# A nanobody against an Aquimarina lipoyl-binding domain

The starting design is a nanobody that sits side-on against its target, a lipoyl-binding domain-containing protein from Aquimarina (possibly just one domain of it), using CDR2 and the nearby framework.

Starting nanobody: QVQLQESGGGLVQPGGSLRLSCAASGSIDGAEQVGWYRQVPGKERELVATIDKGGIKIFADSARGRFTISRGNAKNTVYLQMNNLKPEDTAVYYCWSLWLGGGITDTWGQGTQVTVSS

Target: METQEEKIMKELIKMPSAMEEPMRIGDICHLRNSKVKKGDIIIIIESENYYMEIEAPINGLIQYNVEKNQLVMTGDLLCTIDKEQDIRI

Co-folded model of the target and the binder:
Amino acid sequence: METQEEKIMKELIKMPSAMEEPMRIGDICHLRNSKVKKGDIIIIIESENYYMEIEAPINGLIQYNVEKNQLVMTGDLLCTIDKEQDIRI
Amino acid sequence: QVQLQESGGGLVQPGGSLRLSCAASGSIDGAEQVGWYRQVPGKERELVATIDKGGIKIFADSARGRFTISRGNAKNTVYLQMNNLKPEDTAVYYCWSLWLGGGITDTWGQGTQVTVSS
Repeated sequence: METQEEKIMKELIKMPSAMEEPMRIGDICHLRNSKVKKGDIIIIIESENYYMEIEAPINGLIQYNVEKNQLVMTGDLLCTIDKEQDIRI
Repeated sequence: QVQLQESGGGLVQPGGSLRLSCAASGSIDGAEQVGWYRQVPGKERELVATIDKGGIKIFADSARGRFTISRGNAKNTVYLQMNNLKPEDTAVYYCWSLWLGGGITDTWGQGTQVTVSS
């Protein structure tokens, strides 16, 4: 479930259109609740002959909604990235 | 409509690196996909790496962990960085772009030879 506050602070990363579907999650590249930087590879998605690199579009804390070997199709939610406030303790 | 010209191919020893460059005669910002295919004589061209309008990158599994693809800042260049080259990477490498609008059209470069041999 998505709230207005979550949309403002949260980036949804969905399975993009690909030439071959379904594809399989090959790698979950970071630990849950870990920090990622824009451009970091966060998920590898595979088919028999090809693979796709998904990069983080923003800095933040990553949460995965898929697991290794899970089949995915266009539009499936892969992960979310929570943009942190600049104030840190 | 745009013309594509590859450079950077050559002879390299196994384990070596090469960077291929593709220069377009105009902006390729509007292309649906841009990237690289390769062809071994007697075989069909195969995808090596592509990047789409949204920045999604697709690679041949045989290139895993060894190749990267990027756009240049000038919006008319595409690069293929090839590391840890193997003899089976020997091929003619073609720059390629895909365009949508009234139909699907491809544009190809002339090709650059990459030879990996000791």

Nothing here is measured: every structure and outcome comes from a computational prediction. Residues are numbered sequentially along each chain, without an antibody numbering scheme.

CDR2 pairs with a target strand. The backbones of binder K57, F59 and framework D61 hydrogen-bond to those of target E53, Y51 and N49, respectively. Binder I56 rests on target P16 and M52, while binder I58 lies against target Y50 and M52. From the framework, L47 meets target Y50 and R64 meets target Y51. Salt bridges join binder K57 to target E55 and binder R64 to target E46.

Each candidate makes swaps in the best design so far, called the template.

## The CDR2 strand

Q: What happens when CDR2 takes I58D and F59M?

A: The pair is computed to be strongly unfavorable. In the template, I58 covers target Y50 and M52, and F59 lies on target Y51 and E53; the candidate cannot be placed reliably. A carboxylate may suit this nonpolar patch on an acidic strand poorly, but neither swap is tested alone.

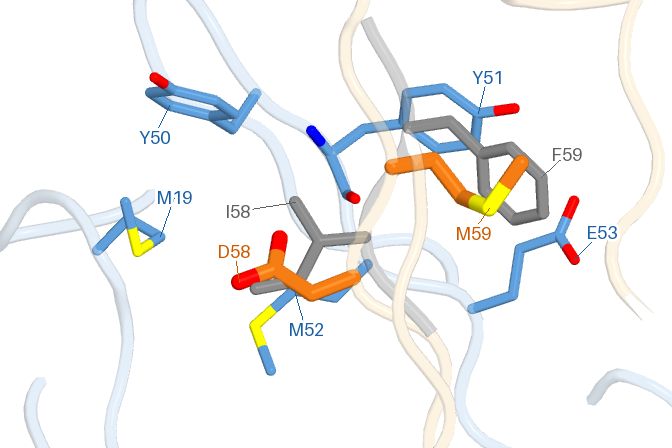
Binder swaps I58D and F59M, with old side chains in gray and new in orange, beside target Y50, Y51, M52 and E53 in blue. Only one of the repeated predictions is pictured each time, with dashes for its possible hydrogen bonds; some don't hold up in repeat predictions, and the text doesn't count them.

Q: How about K57R with I58T?

A: The modelled interface improves, and this becomes the template. R57 keeps the backbone bond and forms salt bridges with target E53 and E55, where lysine reaches only E55. The smaller T58 holds target M52 but gives up Y50. Arginine's broad charged group plausibly suits the neighboring glutamates, though either swap could be responsible.

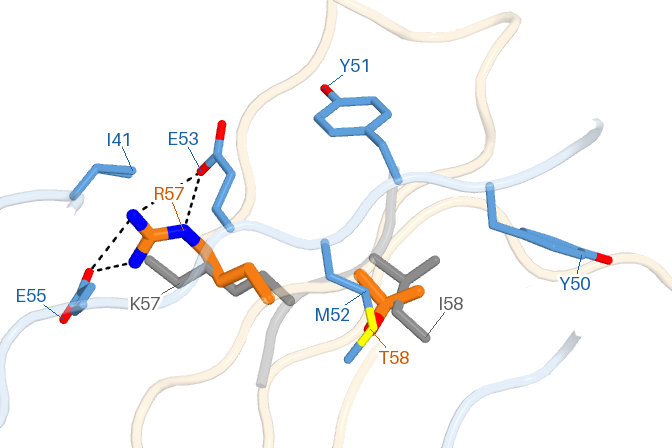
K57R and I58T beside target Y50, M52, E53 and E55.

Q: What does R57H do?

A: It is predicted to be neutral, so the template keeps arginine. Histidine replaces the salt bridges to target E53 and E55 with hydrogen bonds and packing, and binder G55 gains a backbone bond to target E55. These may offset the lost charge pairing.

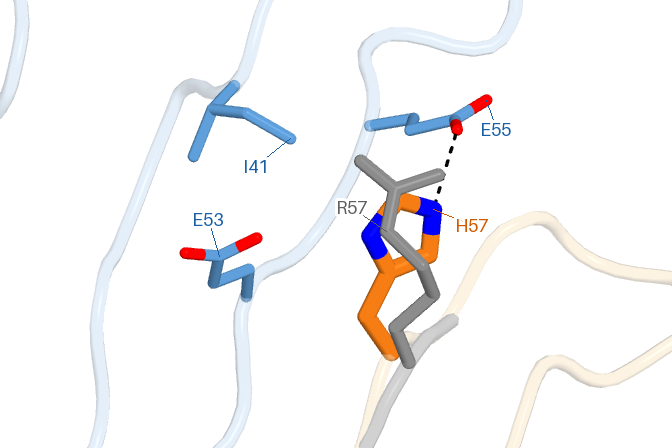
R57H with target I41, E53 and E55.

Q: And I56V, one position earlier?

A: The calculation favors it, and V56 enters the template. Isoleucine by now touches target P16 and I54; valine touches both and M52 as well. The shorter branched side chain seems to settle better into this hydrophobic patch.

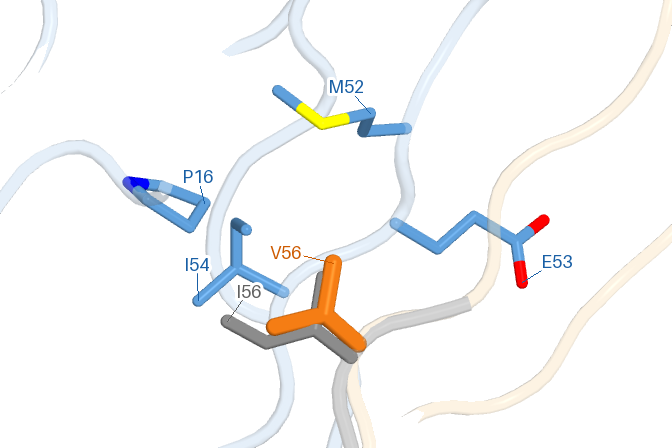
I56V among target P16, M52 and I54.

Q: What comes of combining V56A, R57L and F59Y?

A: Predicted binding is weaker. Alanine retains target P16 but no longer reaches M52 or I54. Leucine cannot form the salt bridge to target E55, and tyrosine keeps target Y51 while losing E53. The backbone bonds survive, which suggests that the cost lies among the side chains.

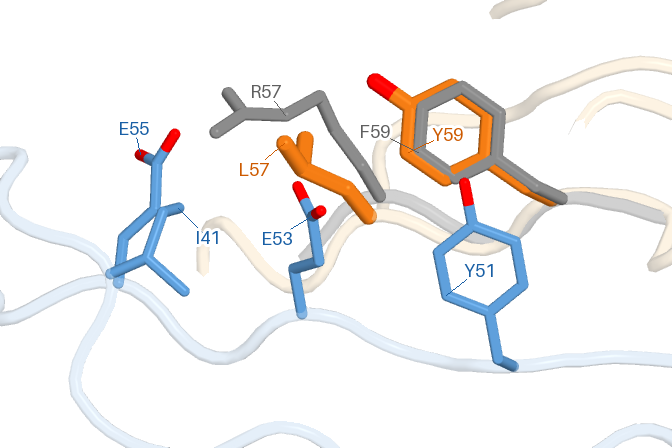
R57L and F59Y near target Y51, E53 and E55.

Q: Where do R57K and F59M lead?

A: The candidate is disfavored by the calculation. Lysine preserves the backbone bond and the salt bridge to target E55, whereas methionine touches target Y51 without phenylalanine's contact to E53. Losing the flat ring is a plausible cause, although lysine may contribute.

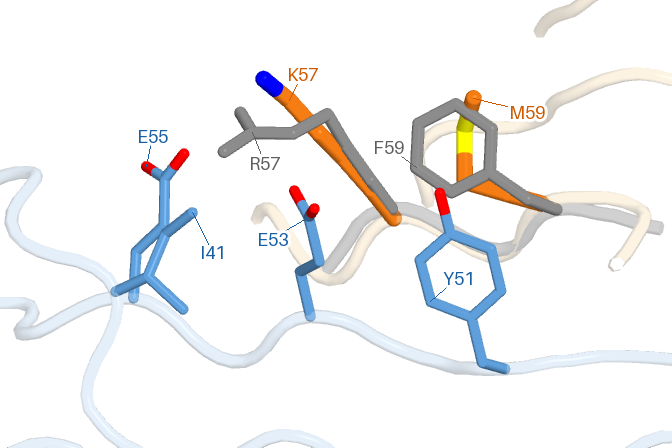
R57K and F59M alongside target Y51, E53 and E55.

## Along CDR2, from position 55 to 59

Q: Suppose the swaps are G55K and F59W. What follows?

A: They are predicted to be severely deleterious. The template's G55 only grazes target E53 and E55, and its F59 sits on target Y51 and E53. The candidate has no dependable binding arrangement, so its contacts cannot tell us why.

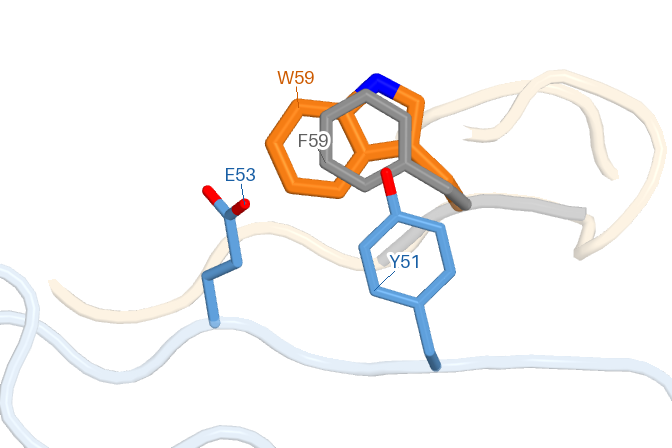
F59W next to target Y51 and E53.

Q: What if F59W comes with T58V instead?

A: This too is computed to be highly unfavorable. With no trustworthy placement, we cannot say whether valine keeps threonine's contact with target M52. Tryptophan is common to both candidates, hinting that its larger ring fits poorly over target Y51 and E53, but it is not tested by itself.

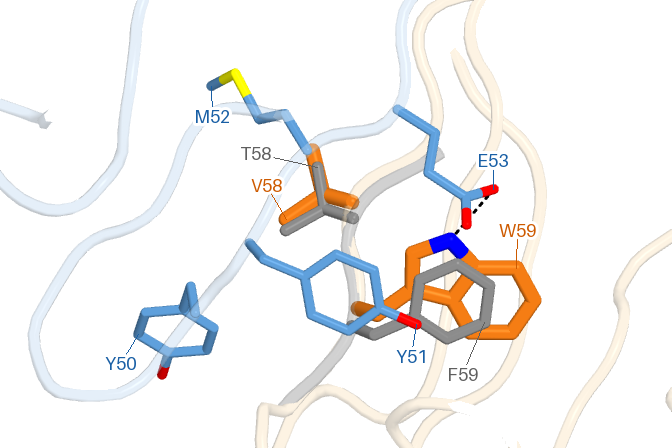
T58V and F59W with target Y50, Y51, M52 and E53.

Q: How do G55K, V56M and T58I fare together?

A: The modelled interface deteriorates. Binder K55 gains a backbone bond to target E55 and touches target P57, and M56 covers the same patch as valine. I58 contacts target Y50 in place of M52. That shift might matter, but the contacts give no clear explanation, and an added hydrogen bond evidently guarantees nothing.

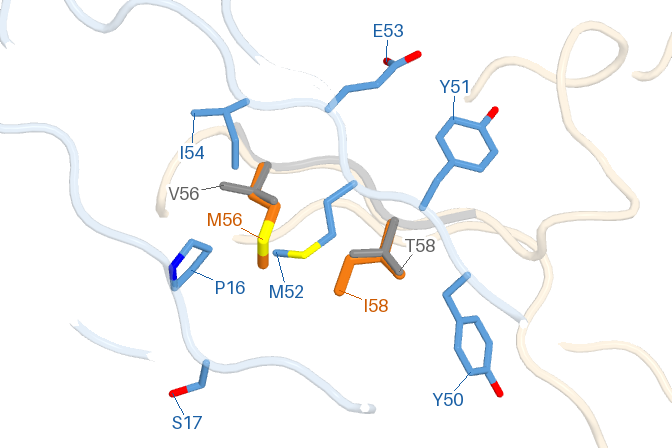
V56M and T58I near target P16, Y50, M52 and I54.

Q: What about V56G, T58S and F59D?

A: Predicted binding is much weaker, and no reliable complex emerges. The swaps remove carbon that rests on target P16, M52, I54 and Y51, and would put a negative charge near target E53. Lost packing and repulsion are both reasonable suspects.

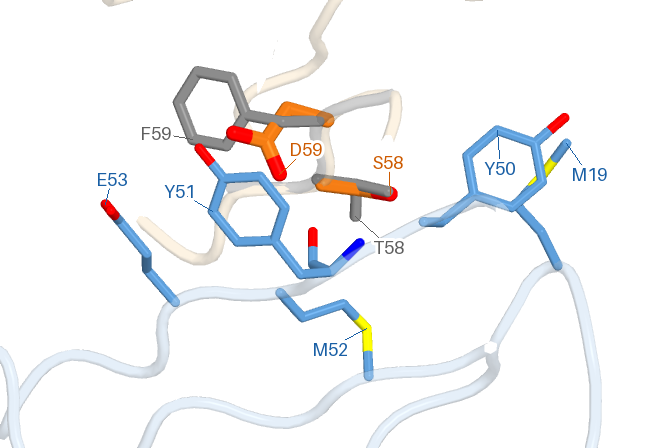
T58S and F59D, laid onto the template's pose, beside target Y50, Y51, M52 and E53.

Q: What is the effect of T58N with F59L?

A: It is predicted to be deleterious. Asparagine still meets target M52, and leucine still meets target Y51 and E53, but binder V56 loses its hold on M52. Changing these shapes may disturb how a neighbor sits.

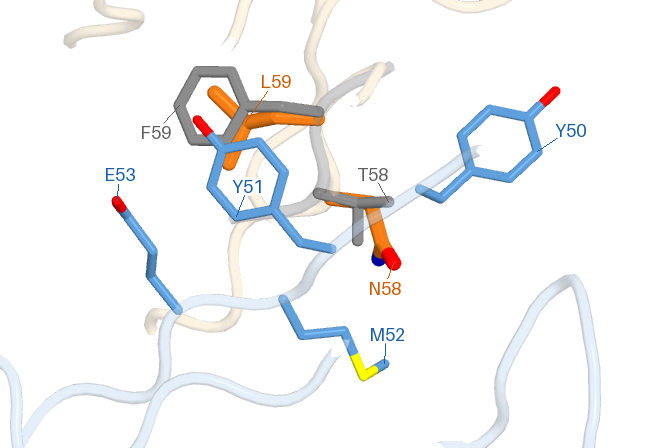
T58N and F59L against target Y51, M52 and E53.

Q: And the combination of G55K, V56I and T58Y?

A: The calculation strongly disfavors it. Binder K55 merely brushes target E55, I56 keeps valine's partners, and Y58 retains target M52 while adding a hydrogen bond to the backbone of target S17. Further along, binder D61 stops packing against target N49. The extra bulk may shift the paired strands, though these contacts hardly explain so large a drop.

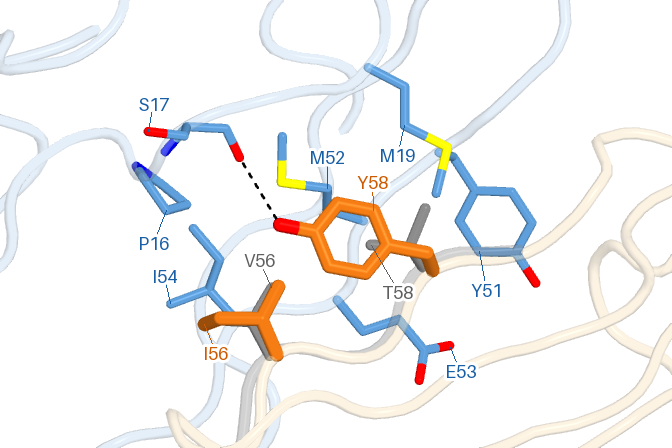
V56I and T58Y with target P16, S17, M52 and I54.

Q: What does G55N do on its own?

A: It is predicted to be beneficial and joins the template. Like glycine, asparagine only skims target E53 and E55, so the contacts do not account for the gain. It does put an amide, able to donate hydrogen bonds, near acidic side chains.

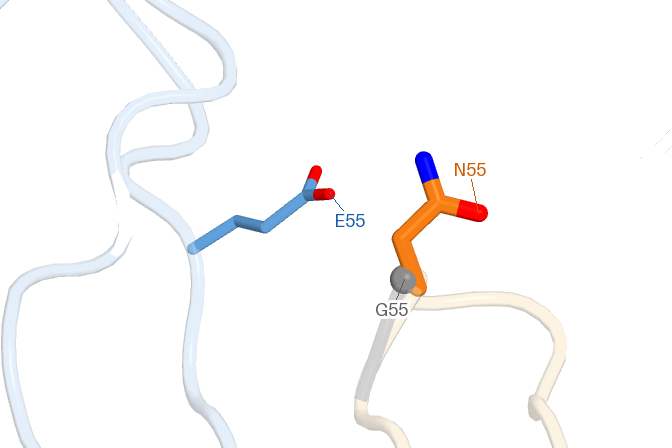
G55N beside target E55.

## CDR1

Q: Does V34L, in CDR1, change anything?

A: The swap is predicted to be neutral, and valine stays. Neither side chain makes lasting contact with the target, which fits an unchanged interface.

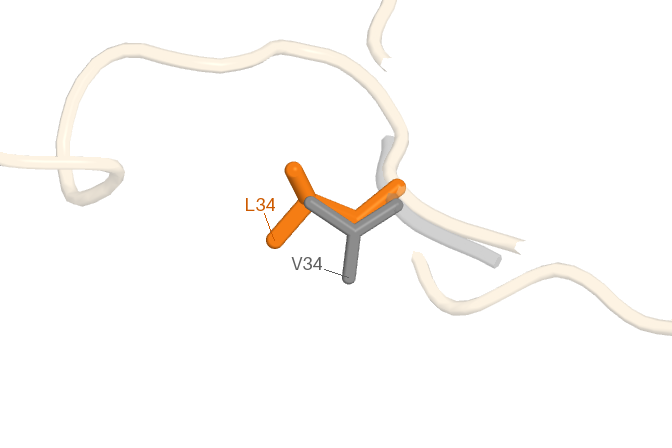
V34L, with no target residue near enough to draw.

## Opposite the target's glutamates

Q: Back in CDR2, what happens with R57S?

A: The modelled interface deteriorates sharply. Serine keeps the backbone bond to target E53, but arginine's salt bridges to target E53 and E55 disappear, along with its packing on E55. This lone swap indicates that the side chain matters greatly even when its backbone bond is intact.

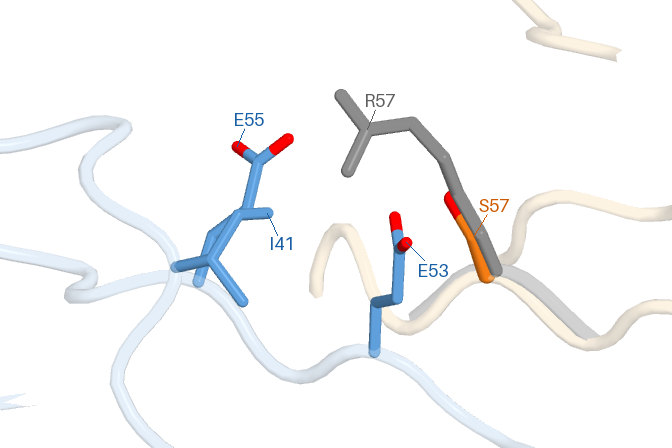
R57S facing target I41, E53 and E55.

Q: How does R57H fare in the present template?

A: This time it is computed to be unfavorable. Histidine keeps only the backbone bond, without its earlier side-chain contacts to target E53 and E55, while binder N55 gains a hydrogen bond to E55. The template has since acquired V56 and N55, so the same swap appears to depend on its neighbors.

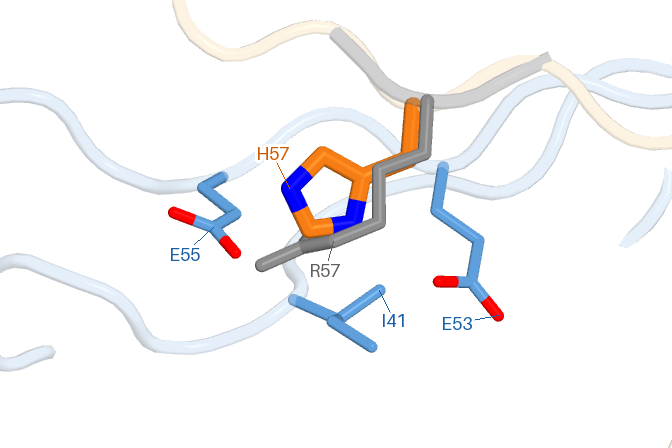
R57H near target I41, E53 and E55.

## CDR3 and the flanks of CDR2

Q: What results from G54D in CDR2 with L98E and G102R in CDR3?

A: Predicted binding is stronger, and all three pass into the template. None of these positions holds a stable target contact before or after, and binder R64 even loses its packing against target E46. Loop shape or longer-range electrostatics could be involved, but the contacts offer no explanation and no single swap can take the credit.

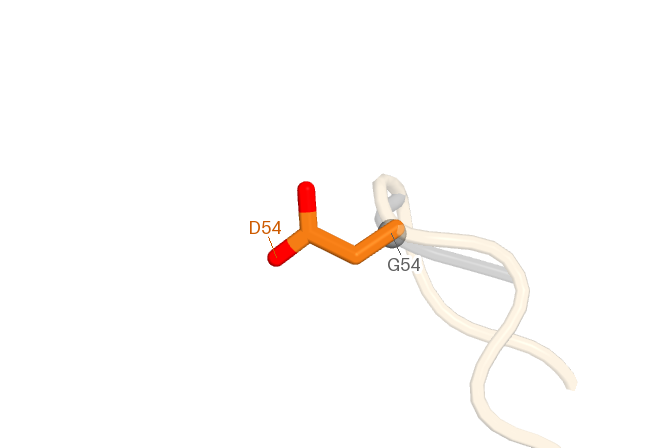
G54D, with no target residue close enough to show.

Q: What about F59Y alone?

A: It is predicted to be neutral, and phenylalanine remains. Tyrosine makes the same backbone bond to target Y51 and lies on Y51 and E53 in the same way. This suggests that the earlier loss with V56A, R57L and F59Y owes more to the other two swaps, though the template differs.

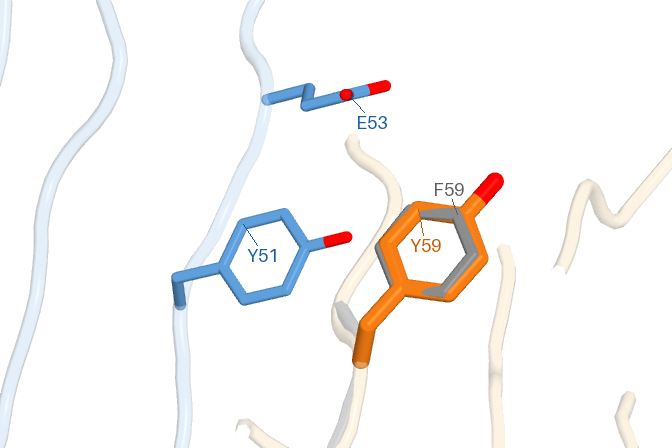
F59Y over target Y51 and E53.

Q: What does N55G, a return to the starting residue, do?

A: The calculation disfavors it, so N55 is kept. In this template asparagine hydrogen-bonds to target E55 and packs against it, whereas glycine scarcely reaches the target. Binder R57 picks up a salt bridge to target E53 and packing on E55, apparently without making up the difference.

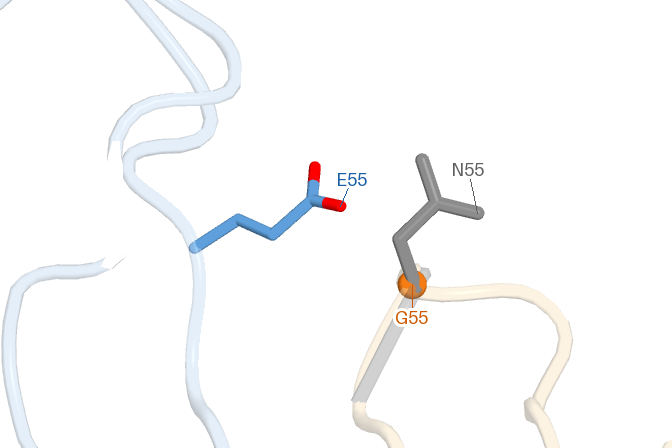
N55G next to target E55.

## The whole interface

The best design carries G54D, G55N, I56V, K57R, I58T, L98E and G102R. Its predicted binding is far stronger than that of the start, and its interface is modelled with confidence.

Best design: QVQLQESGGGLVQPGGSLRLSCAASGSIDGAEQVGWYRQVPGKERELVATIDKDNVRTFADSARGRFTISRGNAKNTVYLQMNNLKPEDTAVYYCWSEWLGRGITDTWGQGTQVTVSS

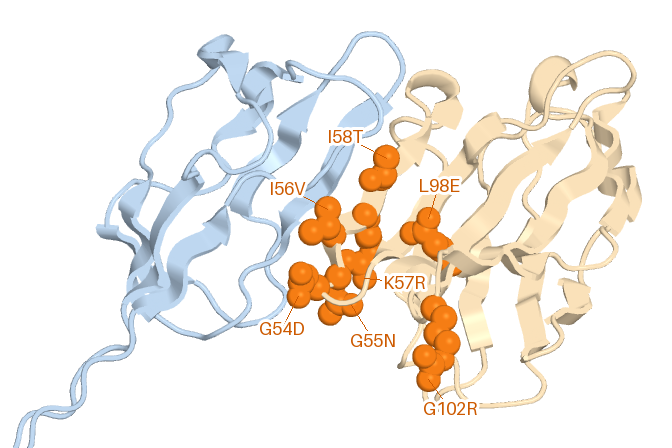
The final complex, with the target in pale blue, the binder in pale orange and side chains that differ from the start as orange spheres.

The predictions favor a binder that pairs with the target's strand, with binder positions 57, 59 and 61 bonded to the backbone of target E53, Y51 and N49. Toward the hydrophobic patch, they prefer compact branched side chains: valine at 56 on target P16, M52 and I54, and threonine at 58 on M52, although 58 is only ever changed alongside other positions.

Toward the glutamates, they favor arginine at 57 and asparagine at 55, both engaging target E55; arginine's bridge to target E53 comes and goes. Position 59 does best with phenylalanine or tyrosine over target Y51 and E53. Framework L47, on target M19 and Y50, and R64, bridging to target E46, complete the interface but are never varied. Binder D54, E98 and R102 are favored as a group, for reasons that remain unclear.

The predictions argue against serine at 57, against histidine there once V56 and N55 are present, and against glycine at 55. With less certainty, because the evidence comes from combined swaps, they also discourage lysine at 55, very small residues at 56, aspartate or tyrosine at 58, and tryptophan or nonaromatic residues at 59.